Biochemist: The target is an archaeal exosome protein, or possibly one domain of it, and the binder is a nanobody.

Target sequence: MNDKIEITVDAIVHATEDISKIFQAFEILELQEDDFTINETTGHFDNPIVMLNAKIVKKQALNFLKRLIELLPQEQIDELIDEIEERTVDSRFHMRLDKQELVKGNVTISEKDTIKLKIHTPIYNKKDTVKTFTEIFQIAN

Starting nanobody: QLQLVESGGGLVQAGGSMRLSCAASRNGNLERMGWHRQAPGKQRELVAKIILSYPTYADSVKGRFTISRDNTKNTVYLQMNSLKVEDTAVYYCAAYNYQIKESYWGQGTQVTVSS

Which site does the nanobody face?

Structural biologist: A surface of helices, loops and strands spanning target Ala15 to Glu40, plus Val50. It mixes hydrophobic residues, such as Ile19, Phe23 and Ile38, with acidic ones, including Glu33 and Asp34. All structures and binding outcomes here are computed, not measured. Numbering is sequential along each chain and follows no antibody scheme.

Biochemist: Each step mutates the best nanobody so far, the parent. Does Glu31Ser, in CDR1, strengthen or weaken the complex?

Structural biologist: It is predicted to weaken it greatly. Glu31 only grazes target Ile38, yet the serine variant cannot be placed reliably. That marginal contact doesn't explain so large a loss.

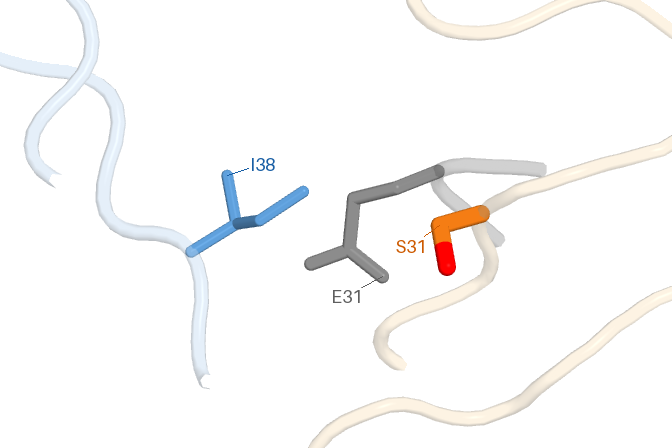
Glu31Ser overlaid on the parent's pose near target Ile38, with the old side chain gray, the new one orange and target residues blue. The close-ups each come from a single predicted structure, whose polar contacts are dashed; the text counts only contacts that most of the models share.

Biochemist: Do Tyr54His in CDR2 and Tyr96Asn in CDR3 bring stronger binding?

Structural biologist: No, predicted binding weakens sharply. Tyr54 lies against target Glu17, Asp18 and Ile19 and hydrogen-bonds to the backbone of Ala15 and Glu17, while Tyr96 rests on target Asp34. The variant has no dependable binding mode, and either mutation could be responsible.

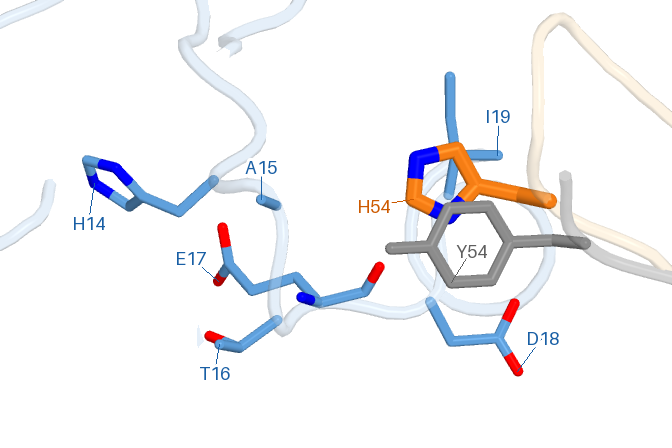
Tyr54His beside the target stretch from His14 to Ile19.

Biochemist: Would Gln99Pro, in CDR3, outcompete the parent?

Structural biologist: No, it is expected to lose badly. Gln99 just brushes target Thr37 and Ile38, but with proline no convincing complex emerges. Proline restricts the backbone and removes its amide hydrogen, so it may distort the loop.

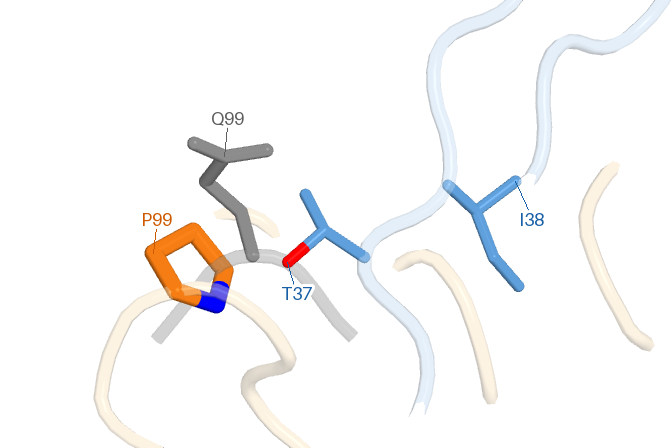
Gln99Pro with target Thr37 and Ile38.

Biochemist: Do Thr56Ser, in CDR2, and Gln99Ser strengthen or weaken the complex?

Structural biologist: Neither, in the prediction, so the parent stays. Thr56's hydrogen bond to target Ser20 becomes a faint contact, and Ser99 only skims target Thr37. Elsewhere, binder Arg32 gains packing against target Glu33, while binder Tyr54 loses its bond to target Ala15. These changes may offset each other.

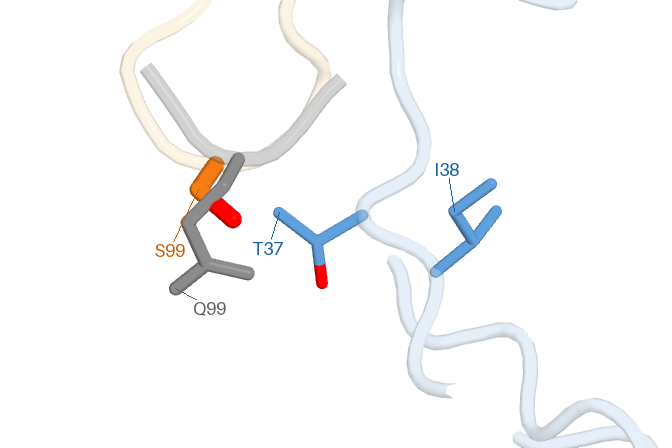
Gln99Ser with target Thr37 and Ile38.

Biochemist: Does Tyr54Lys with Tyr98Leu bring stronger binding?

Structural biologist: No, modelled binding is far weaker, with no clear placement. Tyr98, in CDR3, sits against target Phe23, Glu33 and Ile38 and hydrogen-bonds to Glu33. Leucine may fill that space poorly, though the ring lying along the target loop at binder position 54 goes too.

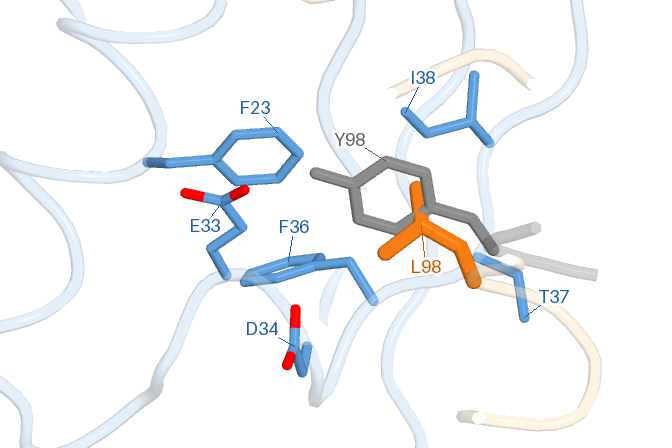
Tyr98Leu overlaid on the parent's pose near target Phe23, Glu33 and Ile38.

Biochemist: Would Tyr54Lys with Tyr96His outcompete the parent?

Structural biologist: Yes, it is predicted to, and it becomes the parent. His96 keeps the packing against target Asp34, whereas Lys54 loses tyrosine's hydrogen bonds and scarcely reaches target Glu17. Binder Arg32 gains packing against target Glu33, and binder Lys101 loses a bond to the backbone of target Asp34.

The contacts don't account for the gain, though lysine may suit the acidic surroundings. Neither mutation earns sole credit, but tolerance of Lys54 points suspicion at Leu98 in the previous step.

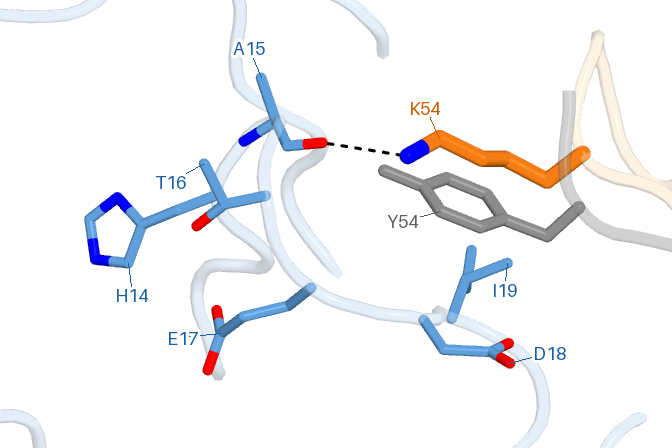
Tyr54Lys beside the target stretch from His14 to Ile19.

Biochemist: Does Tyr98Phe strengthen or weaken the complex?

Structural biologist: It strengthens the predicted complex and is carried forward. The hydrogen bond to target Glu33 disappears, but the ring nestles against target Phe23, Glu33 and Ile38. Burying a hydroxyl means stripping away its water, which may cost more here than the bond repays.

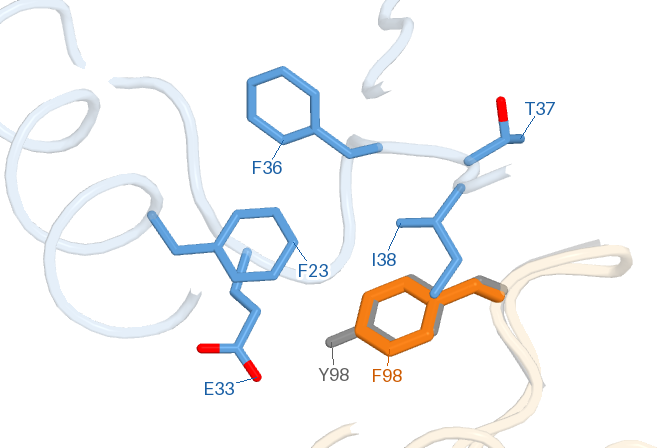
Tyr98Phe among target Phe23, Glu33 and Ile38.

Biochemist: Does His96Phe bring stronger binding?

Structural biologist: No, computed binding weakens. Both rings contact target Asp34. Binder Lys101 gains bonds to the backbone of target Asp34 and Phe36, while binder Leu52 loses contact with target Ile38. A polar histidine is plausibly a better neighbor for a carboxylate than a nonpolar ring is.

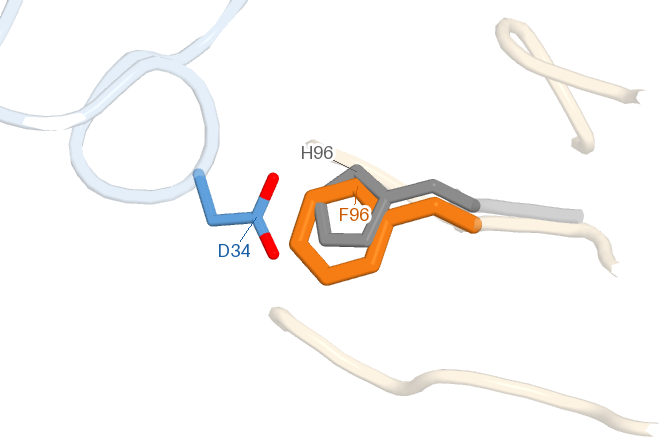
His96Phe next to target Asp34.

Biochemist: Would Ile51Asn, in CDR2, outcompete the parent?

Structural biologist: No, it is predicted to lose by a wide margin, with no settled pose. Ile51 covers target Ile19 and Phe23. Asparagine would probably put a polar amide against side chains that offer it no hydrogen-bonding partner.

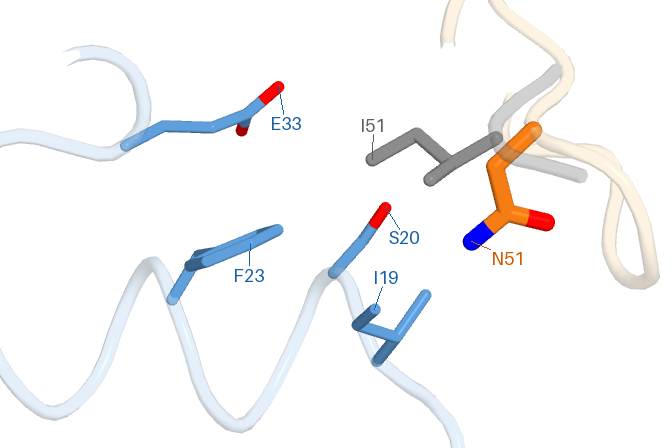
Ile51Asn overlaid on the parent's pose near target Ile19, Ser20, Phe23 and Glu33.

Biochemist: Do Thr56Ser and Lys101Asn strengthen or weaken the complex?

Structural biologist: They weaken it severely in the prediction, leaving its geometry uncertain. Thr56 hydrogen-bonds to target Ser20, and Lys101, in CDR3, to the backbone of target Asp35. Ser56 is tolerated in an earlier pairing, so I suspect the loss of lysine's reach and charge, though that isn't isolated.

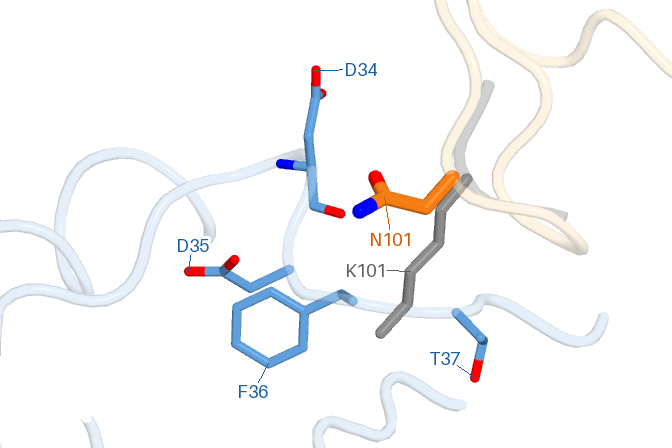
Lys101Asn overlaid on the parent's pose along target Asp34 to Thr37.

Biochemist: Do Arg32Lys and Gln99Tyr bring stronger binding?

Structural biologist: No, expected binding falls steeply, and no reliable complex forms. Arg32, in CDR1, makes salt bridges to both target Glu33 and Asp34. Lysine keeps the charge but may not span both acids. Alternatively, tyrosine could crowd the target strand at Thr37 and Ile38, which Gln99 touches lightly.

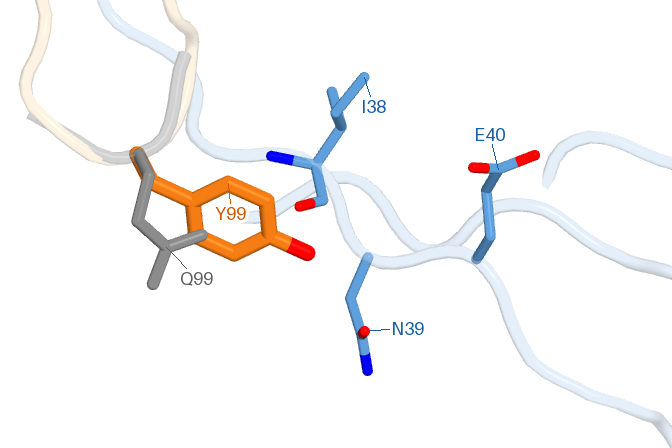
Gln99Tyr overlaid on the parent's pose near target Ile38, Asn39 and Glu40.

Biochemist: Would Thr56Arg with His96Tyr outcompete the parent?

Structural biologist: No, it is predicted to fall far behind, with no trustworthy placement. Long, charged arginine may not reproduce threonine's bond to target Ser20, and tyrosine enlarges the ring against target Asp34. The starting design accommodates Tyr96, which hints at arginine or the combination.

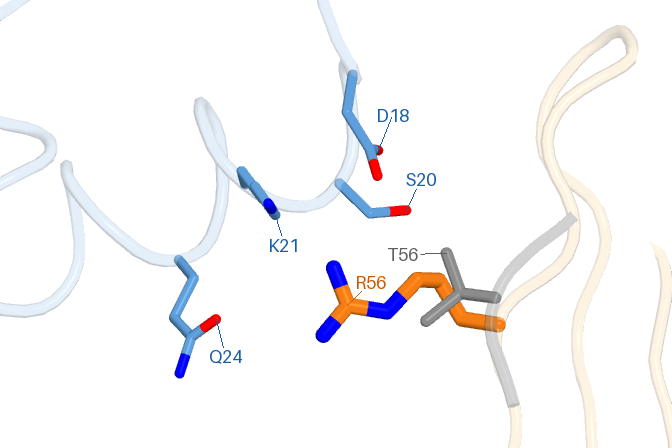
Thr56Arg with target Asp18, Ser20, Lys21 and Gln24.

Biochemist: Do Glu31Met and Lys54Glu strengthen or weaken the complex?

Structural biologist: The modelled complex is much weaker and poorly defined. In this parent, Glu31 leans on target Ile38, and Lys54 skims target Ala15, Glu17 and Ile19. Glu54 could be repelled by that acidic loop, but the earlier serine result makes losing Glu31 suspect too.

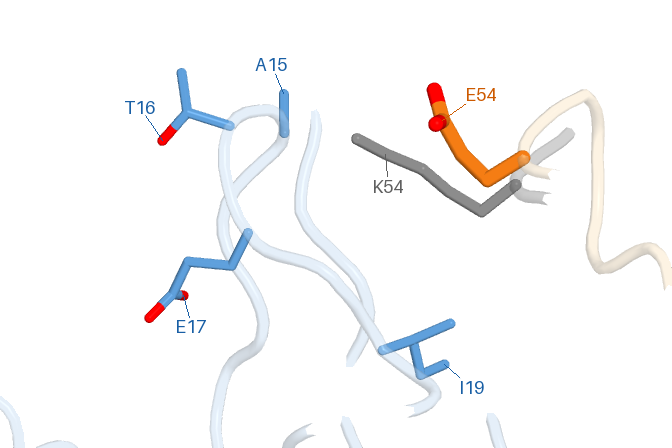
Lys54Glu overlaid on the parent's pose near target Ala15, Thr16, Glu17 and Ile19.

Biochemist: Do Arg32Gln and His96Gly bring stronger binding?

Structural biologist: No, predicted binding drops heavily, without a credible pose. Neutral glutamine cannot form arginine's salt bridges to target Glu33 and Asp34, and glycine has no side chain to set against Asp34. Both losses may matter.

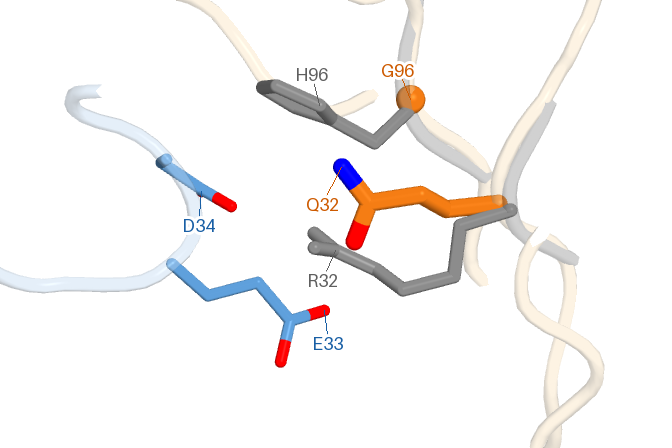
Arg32Gln and His96Gly overlaid on the parent's pose beside target Glu33 and Asp34.

Biochemist: Would Leu52Ala with His96Phe outcompete the parent?

Structural biologist: No, it is expected to lose heavily, and its position is unresolved. Leu52, in CDR2, reaches target Ile38, Glu40 and Val50 on the strands. His96Phe alone does less harm, so alanine probably adds to the damage by being too short to cover that surface.

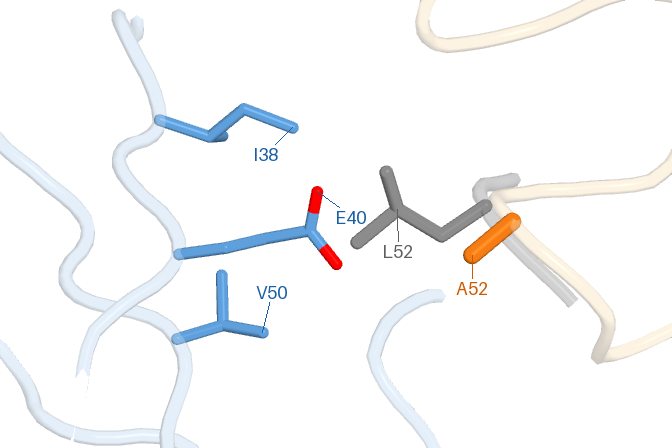
Leu52Ala overlaid on the parent's pose near target Ile38, Glu40 and Val50.

Biochemist: Do Lys54Trp and Thr56Tyr strengthen or weaken the complex?

Structural biologist: They are predicted to strengthen it, and both are kept. Where lysine makes only glancing contact, Trp54 lies along target Thr16, Glu17, Asp18 and Ile19 and hydrogen-bonds to the Glu17 backbone. Tyr56 gives up the bond to target Ser20, merely brushing it and Gln24, while binder Lys101 gains packing against target Thr37. Tryptophan's broad ring seems the likelier contributor, but the mutations aren't separated.

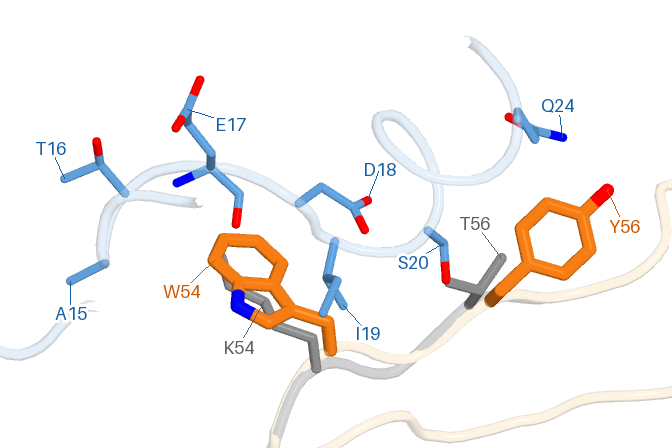
Lys54Trp and Thr56Tyr with target Ala15 to Ser20 and Gln24.

Biochemist: Do Arg32Tyr and Leu52Gly bring stronger binding?

Structural biologist: No, computed binding is far weaker, with no assured fit. Tyrosine lacks the charge for salt bridges to target Glu33 and Asp34, and glycine removes the side chain resting on target Glu40 and Val50. Either might be enough.

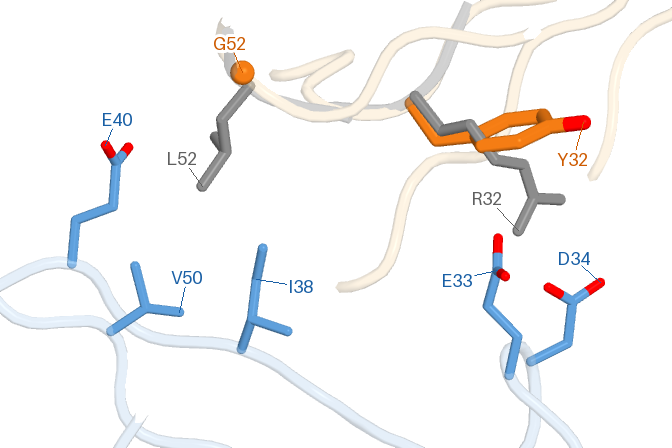
Arg32Tyr and Leu52Gly overlaid on the parent's pose near target Glu33, Asp34, Ile38, Glu40 and Val50.

Biochemist: Which design is best overall?

Structural biologist: The one carrying Tyr54Trp, Thr56Tyr, Tyr96His and Tyr98Phe relative to the start. Its predicted binding is far better than the starting design's, and its interface is confidently modelled.

Final nanobody: QLQLVESGGGLVQAGGSMRLSCAASRNGNLERMGWHRQAPGKQRELVAKIILSWPYYADSVKGRFTISRDNTKNTVYLQMNSLKVEDTAVYYCAAHNFQIKESYWGQGTQVTVSS

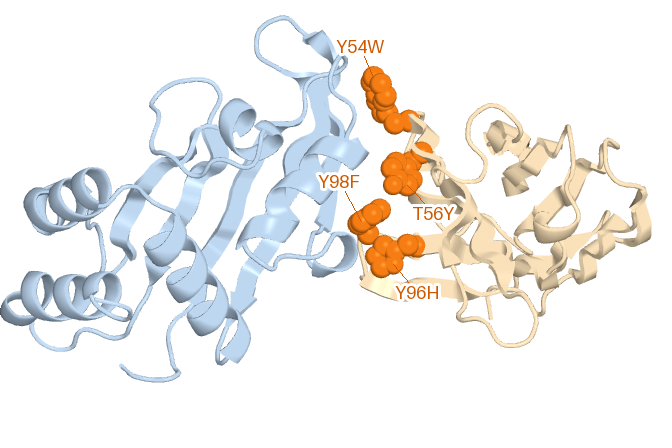
The whole final complex, with the target pale blue, the binder pale orange and side chains that differ from the start as orange spheres.

Biochemist: So what does this target want from a binder?

Structural biologist: The predictions favor hydrophobic packing bordered by positive and polar groups. Binder Ile51 and Phe98 cover target Ile19, Phe23 and Ile38, while binder Leu52 reaches target Glu40 and Val50. At the acidic patch, binder Arg32 bridges target Glu33 and Asp34, with binder Lys49 pairing with the former and His96 resting on the latter. Binder Gln99 and Lys101 hydrogen-bond to the target backbone at Ile38 and Asp35, respectively. Along the loop around target Glu17, they favor a broad aromatic at binder position 54, at least alongside Tyr56.

They disfavor a polar Asn51, a nonpolar Phe96, a hydroxyl on the ring at 98, proline at 99 and serine in place of Glu31. With less certainty, because the mutations come in pairs, they also argue against shrinking Leu52, replacing Arg32 or Lys101, or putting an acid at 54.